Reading mutations in a nanobody against a DUF982 protein

The starting design is a nanobody that sits against a largely helical face of its target, a DUF982 domain-containing protein from an unclassified Phyllobacterium. All structures and binding effects here come from computation, and none is an experimental measurement.

Target sequence: NVPIPRSGCMTNLNFQHVIVKNSGQMLNIASVEEASAFLAEGWPSQDGPRFRAASTACLGGLGGSVSINDVRNAFIDAAKEAGIYVSEKTGSNR

Starting nanobody: EVQLVESGGGLVQPGGSLRLSCAASGRTLSTFVIGWFRQAPGKGRELVASILWRIGITYYPDSVEGRFTISRDNAKRMVYLQMNSLRAEDTAVYYCAAGDLGGGDGNFQYWGQGTQVTVSS

Backbone model:
């Protein structure tokens, strides 16, 4: 059996890297999917207005309704709110 | 694998309400995003509601915000879409969709068969 390719939704939700702290190590977040997973599973306290905004933006981004840049900016704001922001890559990644 | 089965579609007058249900079976949903999409004839699919299963945070586009509510019942593995104040432009096939964020296939990769909602006077 050959697996059927998964192509029902847009899969290219990458963005320029955002570096955050994760349990004393650096973690590179570079997509809406990675941001969503980290917000849901690895976030230090899962509270605050910026955490909620980033989570909402990620949901919109996964469904194609919120721009990838808006998701990334909301994620950066949430990381700063949570005290885990380290750095971000800048420039065009087209 | 995850299977999704929608129900609750039908014919309703403008201003009316419907509640769609989506039964999920298969592996656990803790790392999943679940959403409702709709597709009108000749149009692409559009997201109308989504929820992060583990933490319950929801999203709605402007076109349905205030009228549609997504919710979940973790114990029953059910997702619901309450649709109020329905309009003719809400007429579409509605699909329940899911994606596993923890598996590296974070897009919506599992889809139900769809349920028709028709809003007509």
């Amino acid at each position: 059996n050959v697996p059927i390719p998964r192509s029902g939704c847009m899969t290219n939700l990458n963005f320029q890297h955002v570096i955050v702290k994760n349990s004393g190590q650096m973690l590179n977040i570079a997509s809406v999917e990675e941001a969503s997973a980290f917000l849901a599973e690895g976030w230090p306290s899962q509270d605050g207005p910026r955490f909620r905004a980033a989570s909402t933006a990620c949901l919109g981004g996964l469904g194609g309704s919120v721009s990838i840049n808006d998701v990334r900016n909301a994620f950066i704001d949430a990381a700063k709110e949570a005290g885990i922001y380290v750095s971000e890559k800048t420039g065009s990644n087209r | 694998e995850v299977q999704l089965v929608e129900s609750g579609g039908g014919l309703v007058q403008p201003g009316g309400s419907l509640r769609l249900s989506c039964a999920a079976s298969g592996r656990t949903l803790s790392t999943f995003v679940i959403g409702w999409f709709r597709q009108a004839p000749g149009k692409g699919r559009e997201l109308v509601a989504s929820i992060l299963w583990r933490i319950g945070i929801t999203y709605y586009p402007d076109s349905v915000e205030g009228r549609f509510t997504i919710s979940r019942d973790n114990a029953k593995r059910m997702v619901y879409l309450q649709m109020n104040s329905l309009r003719a432009e809400d007429t579409a096939v509605y699909y329940c969709a899911a994606g596993d964020l923890g598996g590296g296939d974070g897009n919506f990769q599992y889809w139900g068969q769809g349920t028709q909602v028709t809003v007509s006077s």

Residues are numbered sequentially along each chain, not by an antibody scheme. In CDR1, Thr31 rests on target Glu41, and Val33 on target Leu59 and Leu62. Framework Leu47 meets target Gly63. CDR2 lays Leu52, Ile55, Ile57 and Tyr59 along the target stretch from Phe51 to Val66. From CDR3, Leu101, Asn107 and Phe108 make packing contacts, while Asp105 forms a salt bridge with target Arg6. Every mutation is in the nanobody, and each mutant is compared with the baseline, the best design so far.

What happens with Asn107Lys and Phe108Leu, where the asparagine touches target Leu13 and the ring touches target Leu62? Predicted affinity is about unchanged, and the baseline stays. Lys107 only grazes target Thr11, and Leu108 finds no steady partner. The nanobody shifts, bringing its Ile57 onto target Arg52 and its Leu101 off target Ala37, so gains and losses may cancel.

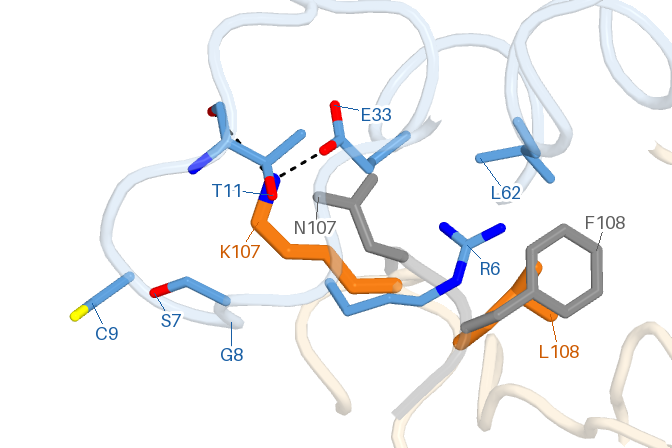
Asn107Lys and Phe108Leu near target Arg6, Thr11, Glu33 and Leu62, with old side chains gray, new ones orange and target residues blue. Here and below, any dashes link polar atoms that lie close in one sampled model; the text counts only contacts that most of the models share.

How does Asn107Ile fare with Thr31Ser, replacing the residues on target Leu13 and Glu41, respectively? The modelled interface improves, and both mutations enter the baseline. Ile107 packs against target Glu33 and Leu62, while Ser31 only brushes Glu41. A nonpolar side chain plausibly suits Leu62 and the carbon stem of Glu33, though neither mutation is tested alone.

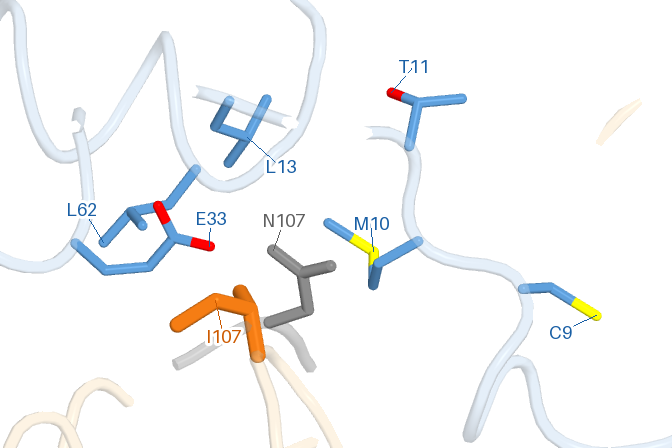
Asn107Ile near target Met10, Leu13, Glu33 and Leu62.

Nanobody Tyr59 lies across target Thr56, Leu59, Gly60, Ser65 and Val66. What does Tyr59Phe do by removing its hydroxyl? The mutant performs much like the baseline in silico and is not adopted. Phenylalanine keeps the same contacts, suggesting that the ring does the work.

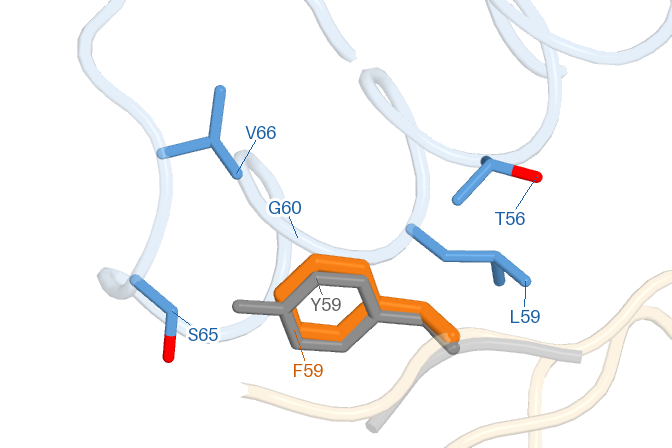
Tyr59Phe beside target Thr56, Leu59, Gly60, Ser65 and Val66.

Leu101 rests on target Ser36 and Ala37. How does its isomer compare, in Leu101Ile? Predicted affinity decreases. Ile101 touches the same residues, but nanobody Arg54 loses the packing it has on target Glu41 in the baseline. Branching nearer the backbone may fit this helix surface less well.

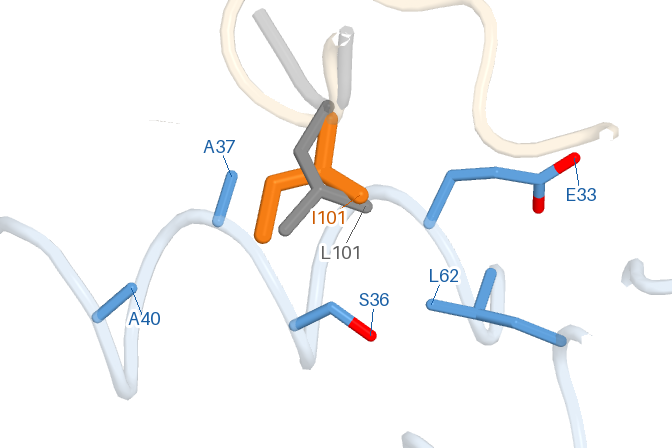
Leu101Ile near target Glu33, Ser36, Ala37 and Ala40.

What about Phe108Met, which swaps the ring on target Leu62 for a flexible chain? It is expected to hurt. Met108 makes no lasting contact, and nanobody Ile55 comes off target Phe51. The ring may help seat the nanobody, although the earlier Leu108 mutant also lost the Leu62 contact without a net cost.

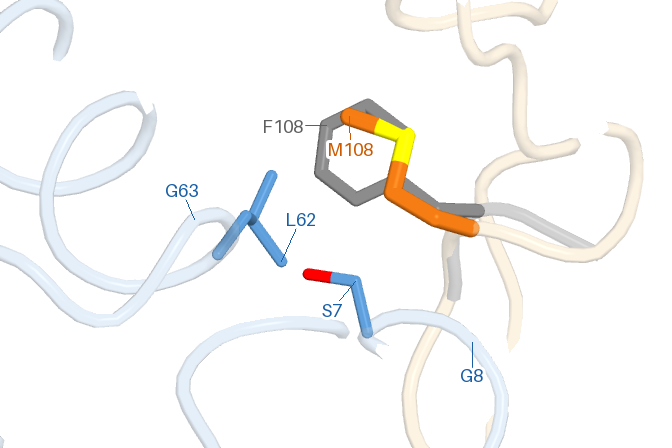
Phe108Met near target Ser7, Gly8, Leu62 and Gly63.

And if Phe108Met is combined with Tyr59Ser, so that the rings on target Leu62 and on the Thr56 to Val66 patch both change? The modelled interface deteriorates sharply. Ser59 reaches only target Leu59, Met108 again lacks a partner, and nanobody Val33 leaves target Leu59. The drop exceeds that of Phe108Met alone, probably because serine leaves most of the patch uncovered.

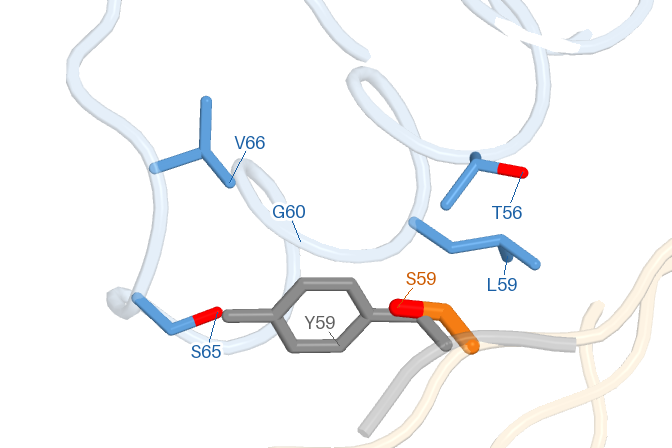
Tyr59Ser beside target Thr56, Leu59, Gly60, Ser65 and Val66.

Arg54 leans on target Glu41, and Leu101 on target Ser36 and Ala37. What follows from Arg54Lys with Leu101Phe? This mutant is less likely to bind, by the model. Phe101 keeps the leucine's partners, while Lys54 only skims target Ala40 and Glu41. Nanobody Ser31 gains a hydrogen bond to Glu41, but that is not enough. Lysine's poorer packing or the ring's bulk could be responsible.

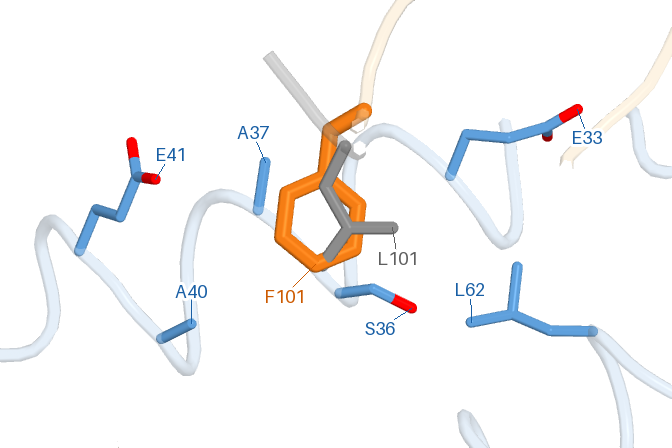
Leu101Phe near target Ser36, Ala37, Ala40 and Glu41.

How do Tyr59Trp and Leu101Gln fare, with a larger ring on the Thr56 to Val66 patch and an amide where leucine meets target Ser36 and Ala37? The mutant underperforms badly in silico. No reliable binding arrangement emerges, so there are no contacts to interpret, and neither mutation can be singled out.

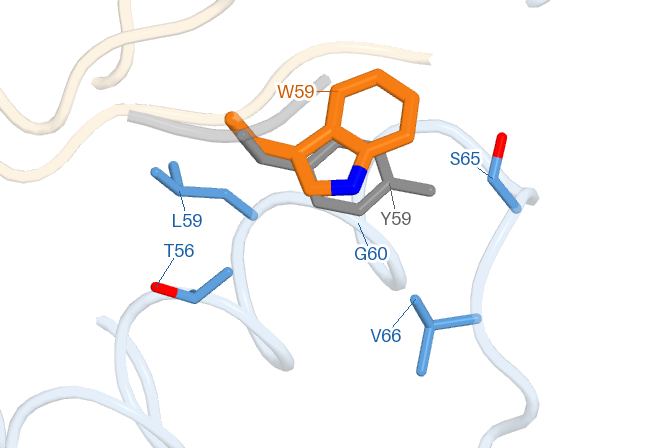
Tyr59Trp with target Thr56, Leu59, Gly60, Ser65 and Val66.

Thr58 only just reaches target Thr56 and Leu59. What does the longer side chain of Thr58Met bring? Predicted affinity falls. Met58 remains just as peripheral, while nanobody Trp111 gains contact with target Ile4 and nanobody Arg54 loses its packing on target Glu41. The local contacts do not explain the decline.

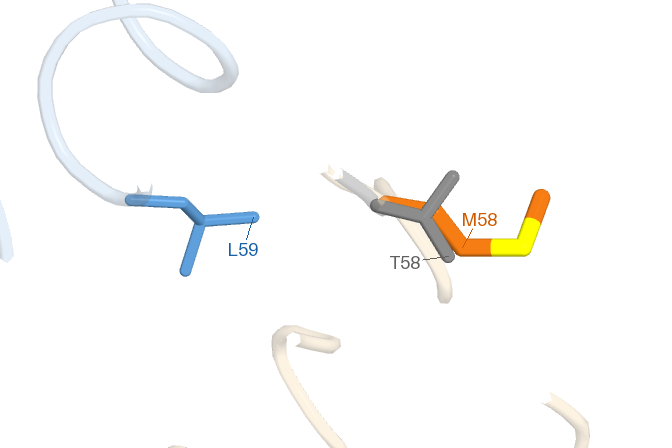
Thr58Met near target Leu59.

What does Leu101Asn do, putting a polar group of similar size against target Ser36 and Ala37? It is expected to hurt a great deal. Asn101 still packs on both and even forms hydrogen bonds to Ser36, including its backbone. Those bonds may not repay the cost of taking an amide out of water. Together with the other mutants here, this suggests that both leucine's shape and its nonpolar character matter.

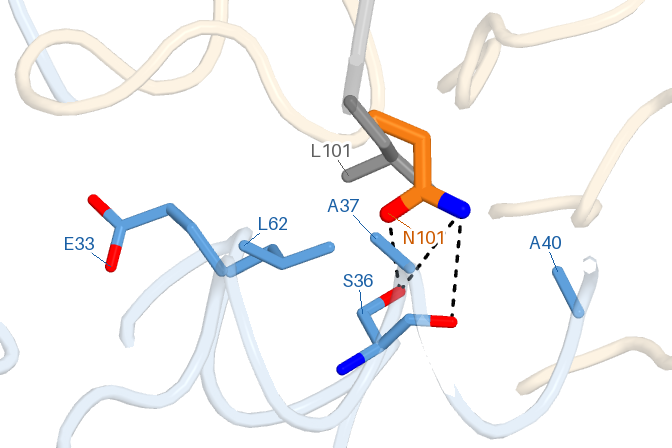
Leu101Asn near target Glu33, Ser36, Ala37 and Ala40.

Ser50 lies at the edge of contact with target Leu59, and Ile55 rests on target Phe51. What comes of Ser50Tyr with Ile55Leu? The mutant is far less likely to bind, by the model. Its placement on the target is uncertain, and this pair cannot show which mutation is responsible.

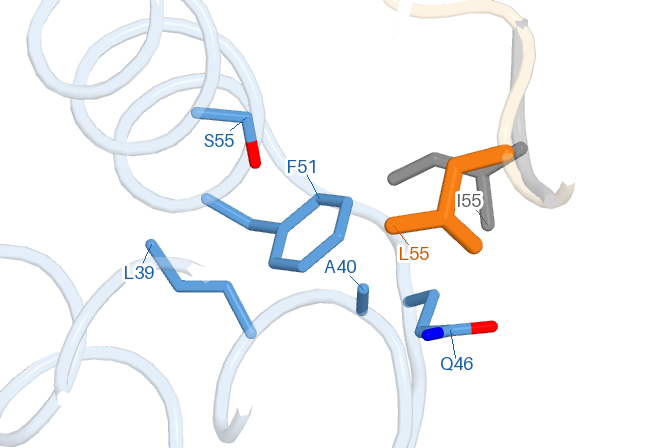
Ile55Leu, laid onto the earlier design's pose, near target Ala40, Gln46, Phe51 and Ser55.

What does Ser50Tyr do alone, replacing that small side chain near target Leu59? Predicted affinity drops steeply, again with no dependable pose. Tyrosine is thus enough to cause such a loss, perhaps because there is no room for a ring. The effect of Ile55Leu remains unknown.

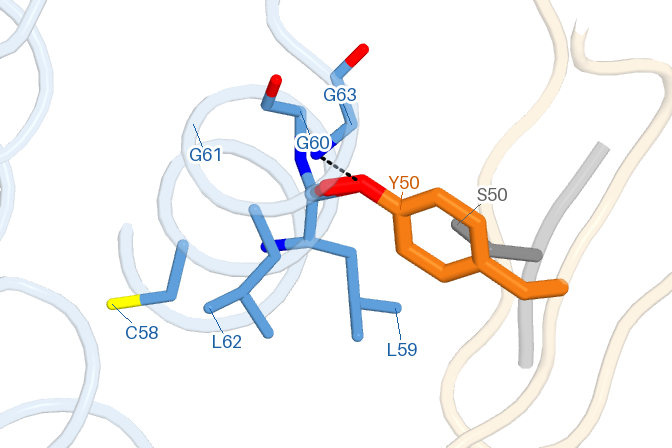
Ser50Tyr near target Cys58, Leu59, Gly60 and Leu62.

How about Ser50Thr, a smaller step beside target Leu59, together with Ile107Thr at the contact with target Glu33 and Leu62? The modelled interface deteriorates. Thr50 now packs on target Leu59, while Thr107 keeps Leu62 but loses Glu33. Reduced nonpolar coverage at 107 or crowding at 50 could each account for it.

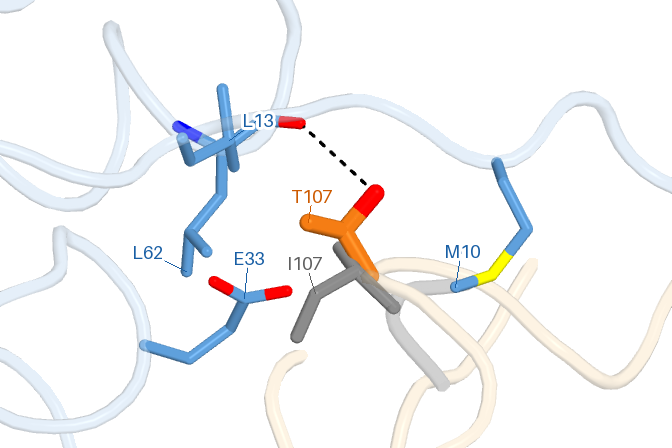
Ile107Thr near target Met10, Leu13, Glu33 and Leu62.

Ile55 and Ile57 sit on target Phe51 and Ser55, respectively. What if each loses a carbon, in Ile55Val and Ile57Val? The mutant falls far behind the baseline in silico. Val55 leaves Phe51 and only grazes target Ala40 and Gln46. Val57 touches target Ser55 and Thr56, and nanobody Thr58 gains a backbone hydrogen bond to Thr56. Losing the nonpolar contact with Phe51 is a plausible cause, though the mutations are not separated.

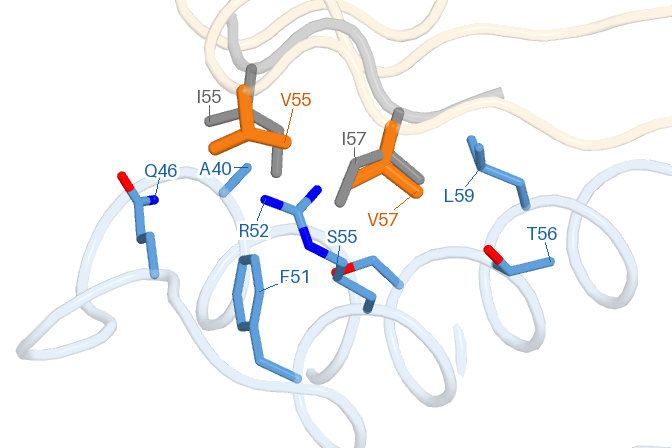
Ile55Val and Ile57Val near target Ala40, Gln46, Phe51, Ser55 and Thr56.

What is the effect of Tyr59Ser by itself on the Thr56 to Val66 patch? Predicted affinity decreases, though less than when Phe108Met accompanies it. Ser59 retains only target Leu59, while nanobody Val33 and Phe108 lose target Leu59 and Leu62, respectively. The ring seems to support neighboring contacts as well as its own.

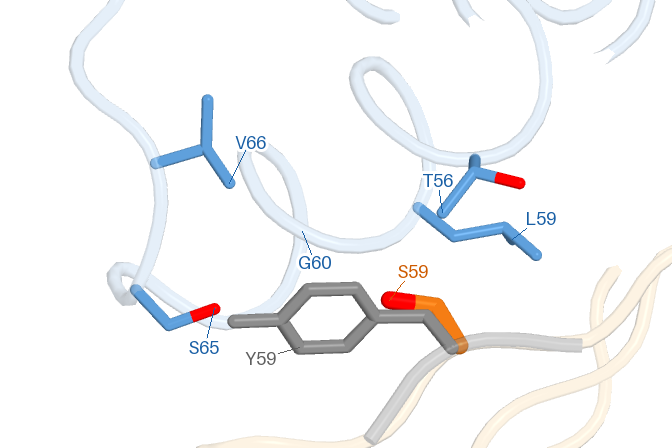
Tyr59Ser beside target Thr56, Leu59, Gly60, Ser65 and Val66.

Gly99 in CDR3 has no side chain and no steady contact with the target. What does Gly99Leu change? It is expected to help, and it joins the baseline. Leu99 packs on target Leu62, while nanobody Val33, Ile107 and Phe108 all give up that contact. One well-placed leucine may cover this hydrophobic residue better than its neighbors did together.

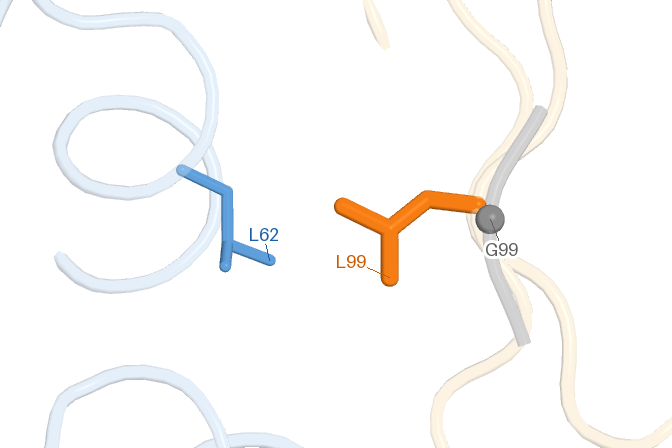
Gly99Leu beside target Leu62.

Ser30 brushes target Glu41, and Tyr59 still spans the Thr56 to Val66 patch. How do Ser30Tyr and Tyr59Asn fare? The modelled interface deteriorates markedly. Tyr30 finds no stable partner, and Asn59 holds only target Thr56 and Leu59. New hydrogen bonds, from nanobody Ser31 to target Glu41 and from nanobody Arg54 to the backbone of target Ala40, do not compensate. Losing the ring at 59 probably contributes, as it does with serine.

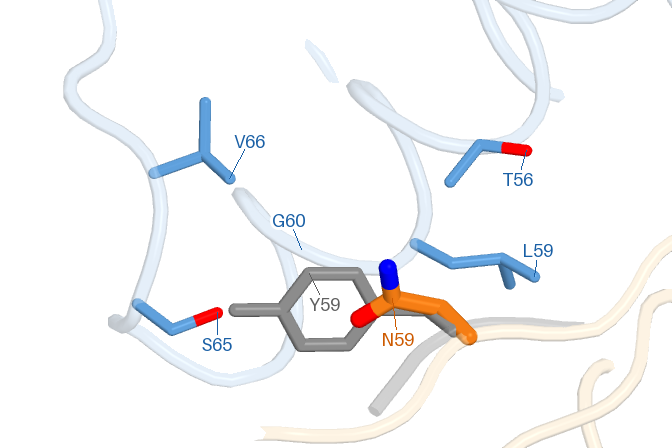
Tyr59Asn beside target Thr56, Leu59, Gly60, Ser65 and Val66.

What does Ser30Asn do at that light contact with target Glu41? Predicted affinity hardly moves, and the baseline stays. Asn30 is just as marginal a contact, so this rim position seems to accept either small polar residue.

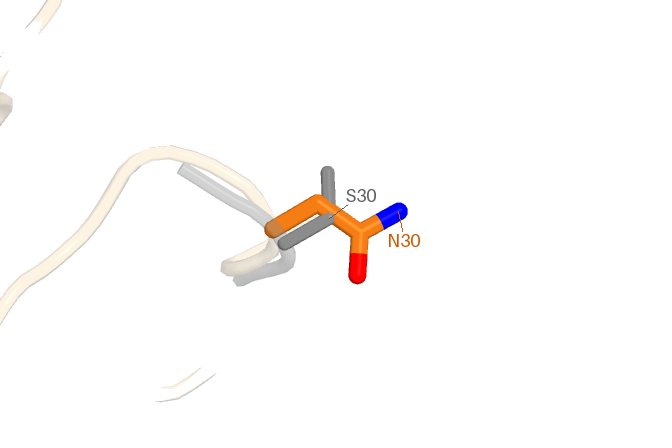
Ser30Asn, with no target residue close enough to be drawn.

The best design overall carries Thr31Ser, Gly99Leu and Asn107Ile. It far outperforms the start in silico, and its interface is predicted with confidence.

Final nanobody: EVQLVESGGGLVQPGGSLRLSCAASGRTLSSFVIGWFRQAPGKGRELVASILWRIGITYYPDSVEGRFTISRDNAKRMVYLQMNSLRAEDTAVYYCAALDLGGGDGIFQYWGQGTQVTVSS

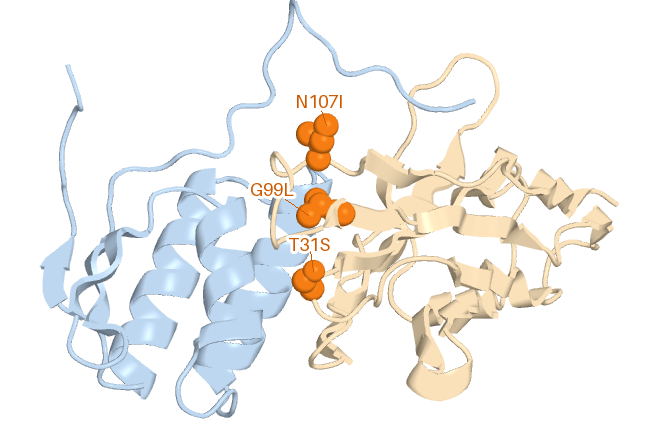
The final complex, with the target pale blue, the nanobody pale orange and side chains that differ from the start as orange spheres.

Against this target, the predictions favor close, mostly nonpolar packing. The nanobody positions that carry it are an aromatic ring at 59, tyrosine or phenylalanine, across the target's Thr56 to Val66 patch, leucine at 99 on target Leu62, and leucine at 101 on target Ser36 and Ala37. Ile55 on target Phe51 and Ile57 on target Arg52 and Ser55 are best kept at full length. Nanobody Val33, Leu47 and Leu52 complete the packing around target Ala40, Leu59 and Gly63, and Arg54 adds a salt bridge to target Glu41. Ile107 and Phe108 are reasonable to retain, though their support comes from designs without Leu99.

The predictions argue against a bulky ring at nanobody position 50, methionine at 58 or 108, small polar residues at 59, and a polar or differently branched side chain at 101. In these models, extra hydrogen bonds do not make up for a poorer nonpolar fit.